# Designing a nanobody against a Verrucomicrobiales nucleic acid-binding protein

Target sequence: MFILDTNHLRELTDGTVLGEKLRQRILASKTGVVTSIISADESLRGWLALIARAASPERESEAYSRLNETISILGDLVRLPYDLDAAARFQSFRKAGVRIGSKDLKIACIALEYDATVLTRNTRDFAVVPGLKMENWLD

Starting nanobody, numbered sequentially along the chain: QVQLQESGGGLVQPGGSLRLSCAASGSSISIYSMGWYRQAPGKQRELVAAISKVGNTVYADSVKGRFTISRDNAKNTVYLQMNSLKPEDTAVYYCTAFNLAQGASYWGQGTQVTVSS

Modelled complex:
């Protein structure tokens, strides 16, 4: 099982050639590719913030278009939950001194619970998490 | 399952225009992202354009400003308007349909576009 991090999910929604290549790789893998509720939260918050700060009608219209794309893609993907087992693992890692951003650590905890490989560009940051498998499908 | 049939290819002079059509059957295209790929002789198949279920588009850099993808869900058809055609646009053009929820992709048989004086 592969789990998209927030940057991989965003690339699918940004209307880029790289995003379309990623989509093709996901379809060809035959292995389940999912995302997490953490990445859904980050992606939606990002677009809502851009809409609130839009400096022109053109920027506002584009931001709503990307929000709509994000909602459509999230509807097509399984979104793994951040449950009590993931939360307990998060607390354990913080107590052990694992230093990575809180949202990335939550994604890692979900991935470990499901024995999933994280798809990420941030392999150095994620490498501090014991036992985590990761790959980069964007570079 | 969806079947895709391309049409509208042919021979055109440089600077000319063509409109490709992709008629779908067996399923509504409303649940698919749609795309056009092309393959020139001796080259790898490459993305030309794609259009999402919600109408957002992406274009290869080589065709931006010249090509326009559109979809008509009511007619179950996807179009590629190709303007200002160049000899390097010569290829077989394939219509595609993608659905991440199903883990499915479908491809047409292709239509030849030849740009030559």
């Amino acid at each position: 099982m592969f789990i998209l991090d927030t940057n991989h999910l965003r690339e699918l929604t940004d209307g880029t050639v790289l995003g379309e290549k990623l989509r093709q790789r996901i379809l060809a893998s035959k292995t389940g590719v999912v995302t997490s509720i953490i990445s859904a939260d980050e992606s939606l918050r990002g677009w809502l913030a851009l809409i609130a700060r839009a400096a022109s009608p053109e920027r506002e219209s584009e931001a709503y278009s990307r929000l709509n794309e994000t909602i459509s893609i999230l509807g097509d993907l399984v979104r793994l939950p951040y449950d009590l087992d993931a939360a307990a693992r998060f607390q354990s890692f913080r107590k052990a001194g694992v230093r990575i951003g809180s949202k990335d650590l939550k994604i890692a905890c979900i991935a470990l619970e499901y024995d999933a490989t994280v798809l990420t560009r941030n392999t150095r940051d994620f490498a501090v998490v014991p036992g985590l498998k990761m790959e980069n499908w964007l570079d | 399952q969806v079947q895709l049939q391309e049409s509208g290819g042919g021979l055109v002079q440089p600077g000319g225009s063509l409109r490709l059509s992709c008629a779908a059957s067996g399923s509504s295209i409303s649940i698919y992202s749609m795309g056009w790929y092309r393959q020139a002789p001796g080259k790898q198949r490459e993305l030309v354009a794609a259009i999402s279920k919600v109408g957002n588009t992406v274009y290869a850099d080589s065709v931006k400003g010249r090509f326009t993808i559109s979809r008509d869900n009511a007619k179950n058809t996807v179009y590629l308007q190709m303007n200002s055609l160049k000899p390097e646009d010569t290829a077989v053009y394939y219509c595609t349909a993608f659905n991440l929820a199903q883990g499915a992709s479908y491809w047409g048989q292709g239509t030849q576009v030849t740009v030559s004086s």

All structures and binding outcomes here are computed predictions; none has been measured.

## The CDR3 loop

Problem 1. What does the nanobody mutation F98W do?

Solution. It is predicted to strengthen binding. Trp98 rests against target Arg23 and Leu27, as Phe98 did, while the binder's Leu100 loses Arg23. The larger ring may cover this helical surface better. This variant becomes the parent.

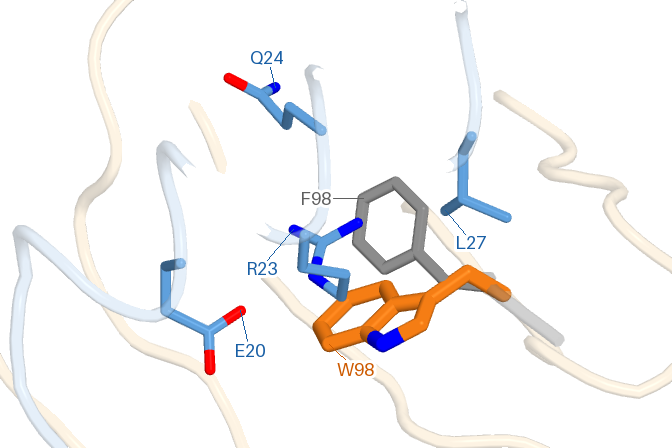
F98W near target Arg23 and Leu27, with the old side chain gray, the new one orange and target residues blue. Each close-up shows one of several predicted models, with close polar atoms joined by dashes; the description keeps to bonds found in a majority of the models.

Problem 2. How does G103N compare with the parent?

Solution. Predicted affinity is essentially unchanged. Gly103 grazes target Leu27, and Asn103 also reaches Ile26 and Ser29, but probably too lightly to matter. The parent stays.

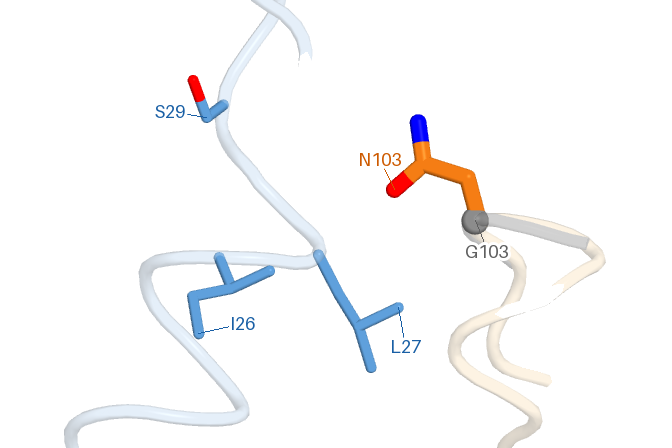
G103N near target Ile26, Leu27 and Ser29.

## CDR2 and position 98

Problem 3. What follows from combining S52T, K53R, W98I and A101G?

Solution. Predicted affinity decreases sharply, and the variant is discarded. In the parent, Ser52 hydrogen-bonds to target Glu69, Lys53 forms a salt bridge with Asp76, Trp98 covers Arg23 and Leu27, and Ala101 meets Asp76. The variant cannot be placed reliably on the target, so no particular mutation or lost contact can be blamed.

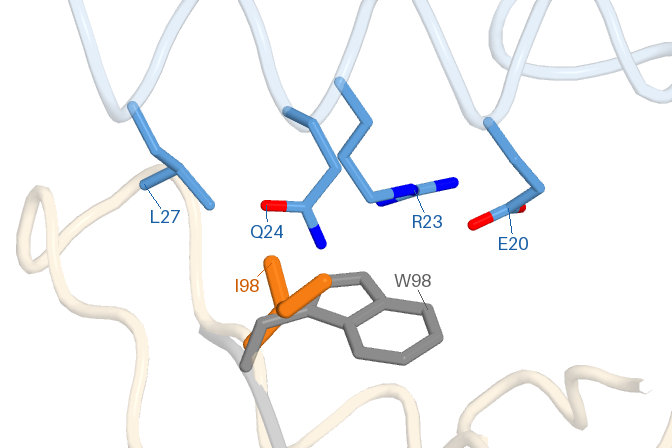
W98I with target Glu20, Arg23, Gln24 and Leu27.

Problem 4. How does N56I with W98I fare?

Solution. The pair is predicted to weaken binding greatly and is dropped. Asn56 hydrogen-bonds to target Glu69 and the Ser65 backbone, whereas Ile56 lies against Ser65, Arg66 and Glu69 with no polar group to offer. Ile98 keeps target Arg23 and Leu27 but is smaller than tryptophan, and the binder's Tyr37 loses Gln24. Either mutation could be responsible.

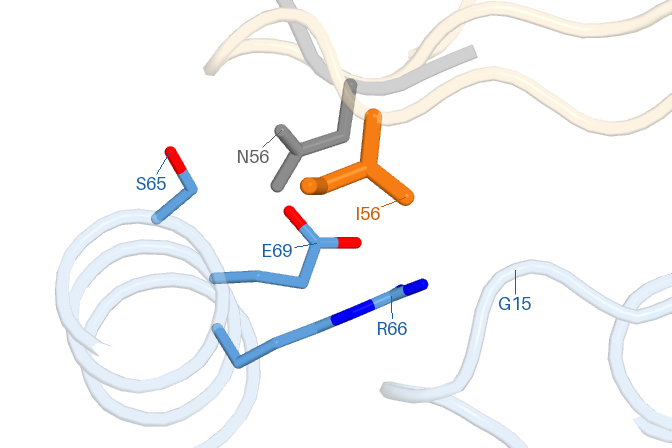
N56I near target Ser65, Arg66 and Glu69.

Problem 5. What happens with N56R and W98M?

Solution. Predicted affinity increases, making this the new parent. Arg56 trades asparagine's hydrogen bonds for a salt bridge with target Glu62 and a hydrogen bond to Ser65. It also lies along Glu69 and the like-charged Arg66, whose repulsion the nearby acids may offset. Flexible Met98 adds target Gln24 to Arg23 and Leu27. Elsewhere, binder Leu47, Ala50 and Leu100 regain target Val17, Glu20 and Arg23, respectively. The two mutations' contributions cannot be separated.

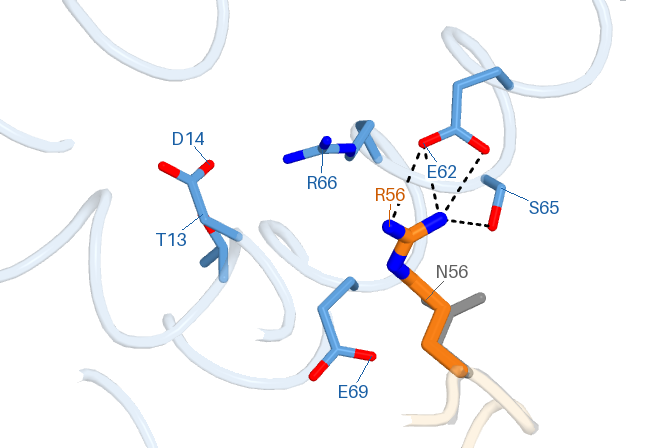
N56R among target Glu62, Ser65, Arg66 and Glu69.

## Position 54 and CDR3

Problem 6. What is the effect of V54L, in CDR2?

Solution. Predicted binding holds level, so the parent is kept. Leu54 sits against target Asn68 and Glu69 just as valine does, and its extra carbon finds no new partner.

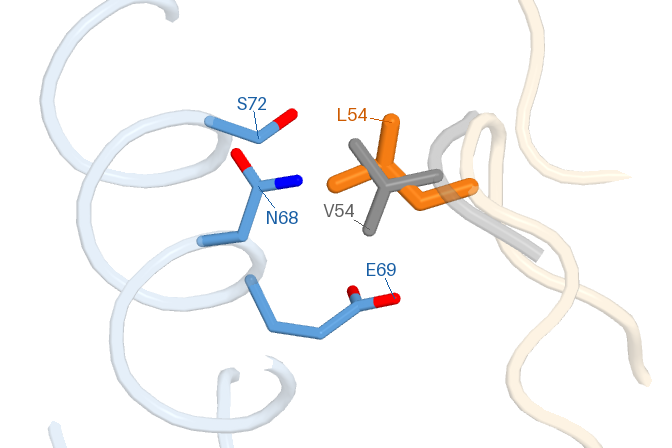
V54L beside target Asn68, Glu69 and Ser72.

Problem 7. What if V54L is paired with S105A, in CDR3?

Solution. Again, predicted affinity hardly moves and the parent stays. Leu54 repeats valine's contacts. Ala105 settles against target Leu27, which serine only brushes, while the binder's Leu100 loses Asp76. These small shifts may cancel.

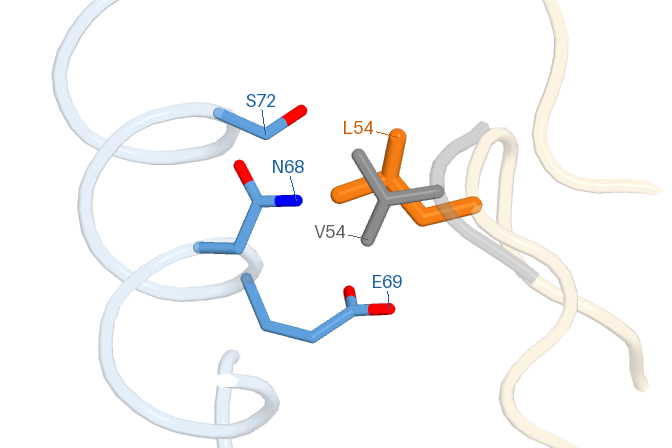
V54L with target Asn68, Glu69 and Ser72.

Problem 8. How do V54L, N99S, A101K and S105A perform together?

Solution. They are predicted to strengthen binding, and all four are carried forward. Leu54 and Ala105 behave as in the previous variant, which points to N99S, A101K or the combination. Ser99, like asparagine, only skims target Leu27. Lys101 takes over alanine's contact with target Asp76; its positive charge may suit that acid, although no salt bridge appears. The binder's Lys53 also gains a hydrogen bond to target Ser72.

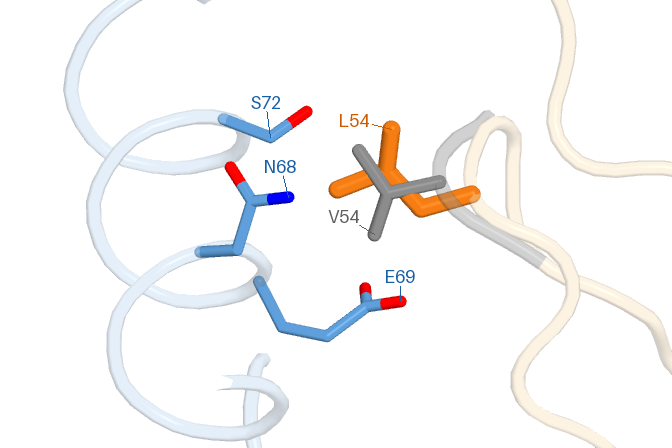
V54L next to target Asn68, Glu69 and Ser72.

Problem 9. What does L54G do to this parent?

Solution. Predicted affinity decreases, so leucine stays. Gly54 loses target Asn68 and only grazes Glu69. Since valine and leucine perform alike, the position seems to need a side chain to cover this helix, with exact size less important. Glycine may also loosen the loop.

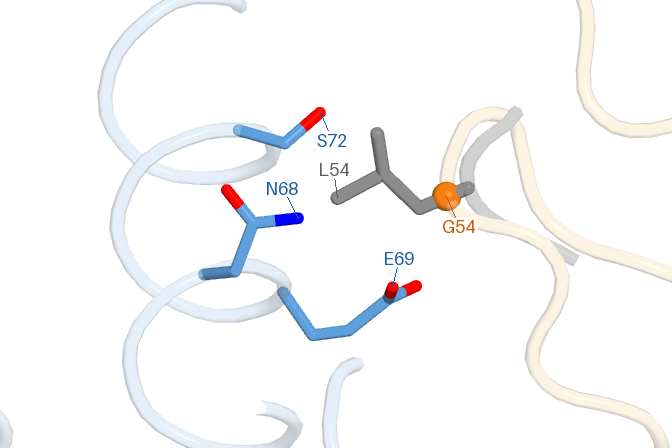
L54G near target Asn68, Glu69 and Ser72.

Problem 10. What comes of L54F, L100I, K101P and A105M?

Solution. This set is predicted to weaken binding and is not kept. Phe54 leaves target Asn68 for Ser72 and Ile73, retaining Glu69. Ile100 adds target Leu12 to Arg23, Ile26 and Leu27, and Met105 adds Ala28 to Leu27. Pro101 still meets target Asp76, but without a charge. The binder's Ser52 and Lys53 lose their hydrogen bonds to target Glu69 and Ser72. New polar links, from binder Ser33 to Glu20 and Arg56 to Glu69, apparently do not compensate, though no single cause is isolated.

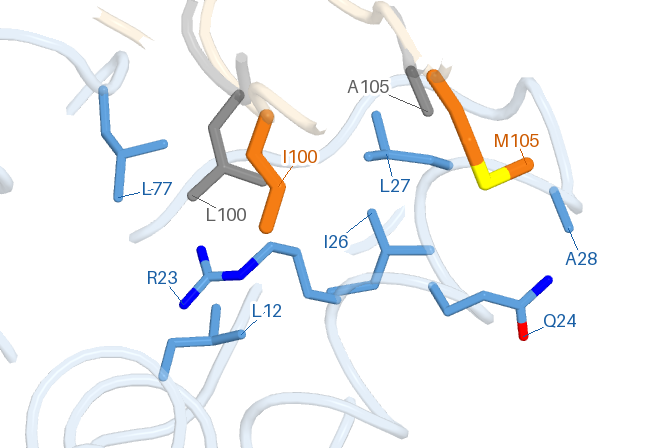
L100I and A105M near target Leu12, Arg23, Ile26, Leu27 and Ala28.

## Polar contacts and the edge of CDR3

Problem 11. How does the CDR2 pair S52G and R56N compare?

Solution. Predicted binding weakens, and the parent stands. Gly52 has no hydroxyl to continue serine's hydrogen bond to target Glu69. Asn56 does bond to Glu69, but gives up arginine's links to Glu62 and Ser65. Both losses plausibly contribute.

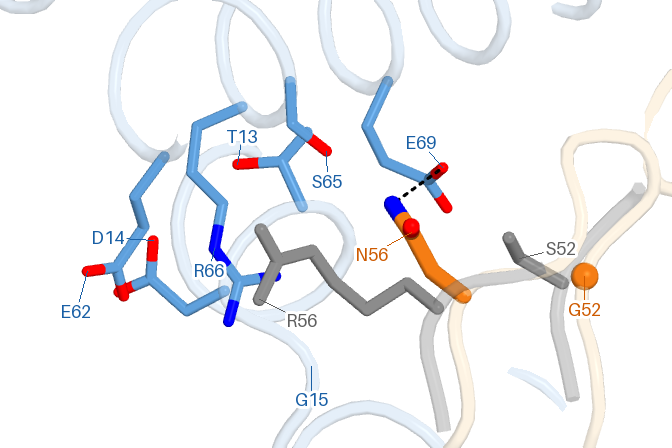
S52G and R56N near target Glu62, Ser65, Arg66 and Glu69.

Problem 12. What is the result of K101R?

Solution. There is no appreciable change in predicted affinity, so lysine remains. Where lysine simply touches target Asp76, Arg101 adds a salt bridge to it and a hydrogen bond to the Gly75 backbone. The cost of ordering and desolvating arginine may cancel those gains.

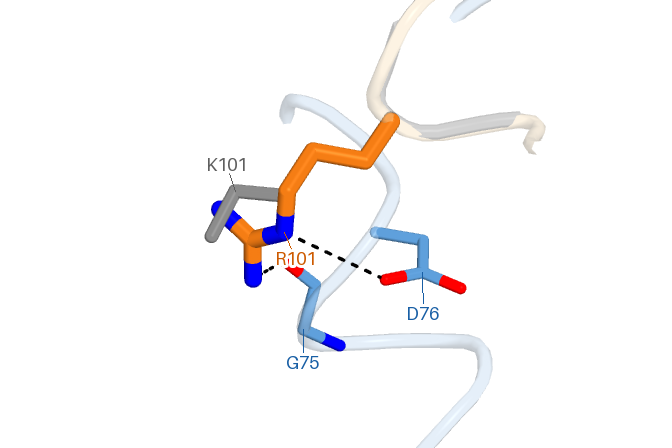
K101R beside target Gly75 and Asp76.

Problem 13. What happens with S52G, R56G, M98I and A104S?

Solution. Predicted affinity falls steeply, and the variant is set aside. No dependable binding arrangement emerges. The glycines remove the side chains that bond to target Glu69, Glu62 and Ser65 in the parent, a likely cost. Ile98 replaces the methionine covering Arg23, Gln24 and Leu27, and Ser104 replaces an alanine that just brushes Leu27. Their individual effects are unknown.

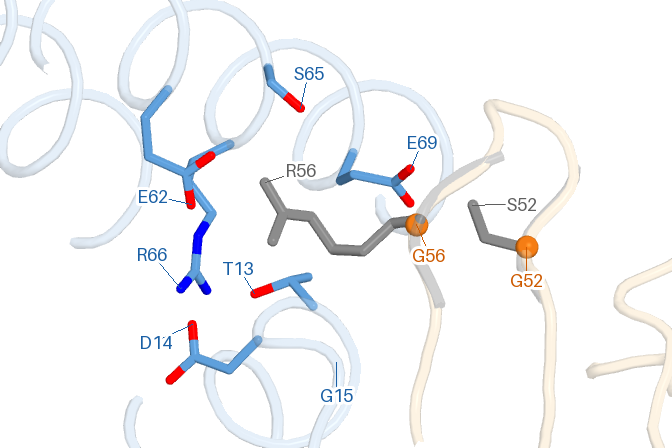
S52G and R56G, overlaid on the parent's pose, near target Glu62, Ser65 and Glu69.

Problem 14. What do L54Q and G103H do together?

Solution. Predicted binding stays about the same, as does the choice of parent. Gln54 keeps leucine's contacts, hydrogen-bonds to target Asn68 and reaches Ser72. His103 turns a glancing contact into hydrogen bonds to the target backbone at Leu27 and Ser29. Binder Tyr37 gains a bond to Gln24, while Ala105 loses Leu27. The new bonds may merely replace bonds to water.

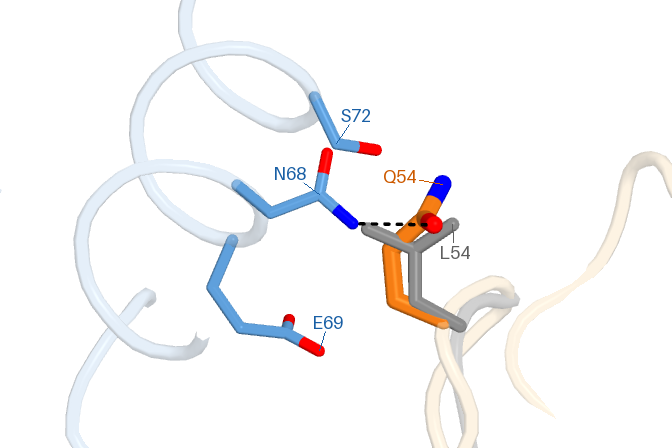
L54Q beside target Asn68, Glu69 and Ser72.

Problem 15. How does S99R, in CDR3, fare?

Solution. It is predicted to weaken binding, so serine is retained. Both residues make only faint contact with target Leu27, and the contacts do not explain the result.

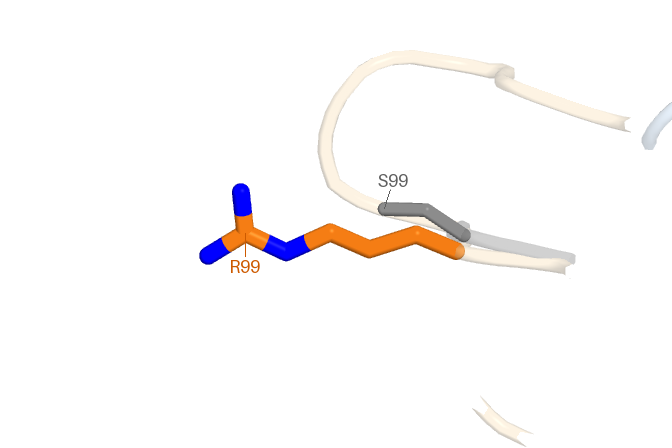
S99R, with no target residue close enough to draw.

## Position 56 with CDR2 and CDR1

Problem 16. What is the effect of K53T with R56K?

Solution. Predicted affinity decreases, and neither mutation is adopted. Short, uncharged Thr53 loses lysine's salt bridge with target Asp76 and its hydrogen bond to Ser72. Lys56 keeps the salt bridge with target Glu62 but loses the Ser65 bond, and remains near positive Arg66. Either change could account for the decline.

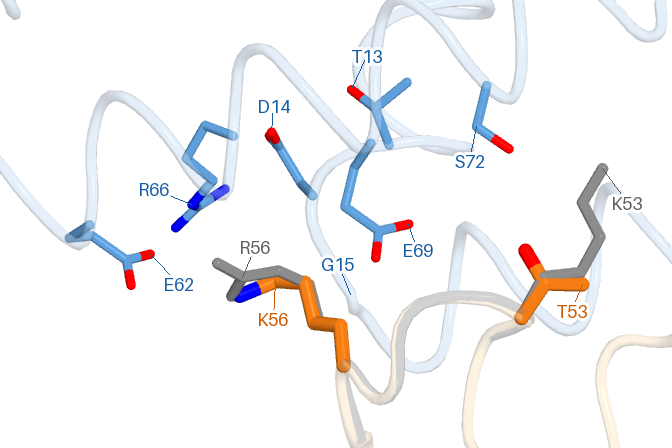
K53T and R56K near target Glu62, Arg66, Glu69 and Ser72.

Problem 17. What about R56K with the CDR1 mutation S33Y?

Solution. This pair is predicted to weaken binding, leaving the parent in place. Tyr33 keeps serine's contact with target Arg23 and adds a hydrogen bond to Glu20. Lys56, however, lies against target Asp14 and Glu69, still near Arg66, without arginine's bonds to Glu62 and Ser65. The binder's Lys53 also loses its bond to Ser72. Lysine may be a poor substitute for arginine here, but it is never tested alone.

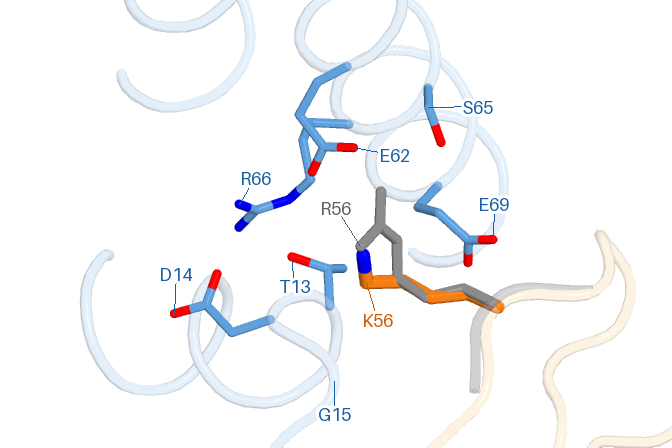
R56K near target Asp14, Glu62, Arg66 and Glu69.

## What the target wants

The best design is the variant from Problem 8, carrying V54L, N56R, F98M, N99S, A101K and S105A relative to the start. It is predicted to bind far more strongly than the starting nanobody, with a confidently modelled interface.

Final sequence: QVQLQESGGGLVQPGGSLRLSCAASGSSISIYSMGWYRQAPGKQRELVAAISKLGRTVYADSVKGRFTISRDNAKNTVYLQMNSLKPEDTAVYYCTAMSLKQGAAYWGQGTQVTVSS

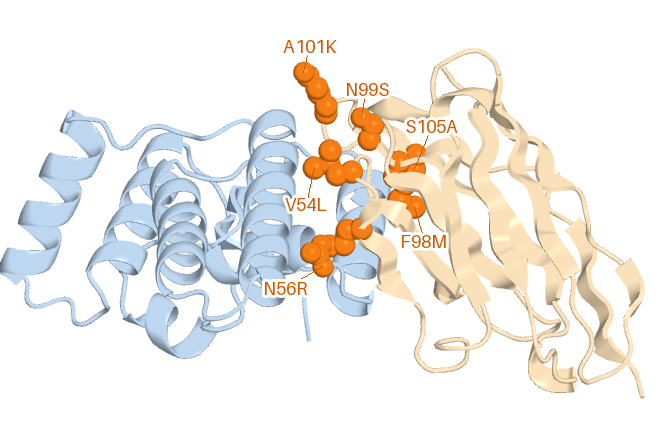
The final complex, with the target pale blue, the binder pale orange and side chains that differ from the start as orange spheres.

Along the target surface from Glu62 to Asp76, the predictions favor polar and positive binder side chains: Ser52 for Glu69, Lys53 for Ser72 and Asp76, and Arg56 for Glu62 and Ser65. Position 101 takes lysine or arginine about equally well, and position 54 suits a medium side chain such as valine or leucine.

Around target Arg23, Ile26 and Leu27, they favor hydrophobic cover, with methionine or tryptophan at binder position 98 and leucine at 100. Binder Leu47, Ala50 and Val58 cover the neighboring target patch at Val17 and Glu20, though they are never varied.

The predictions argue against glycine at binder position 54 and arginine at 99. Isoleucine at 98, glycine at 52, threonine at 53 and replacements for Arg56 also look unfavorable, but appear only alongside other mutations. Extra hydrogen bonds from positions 54, 101 and 103 bring no clear predicted gain.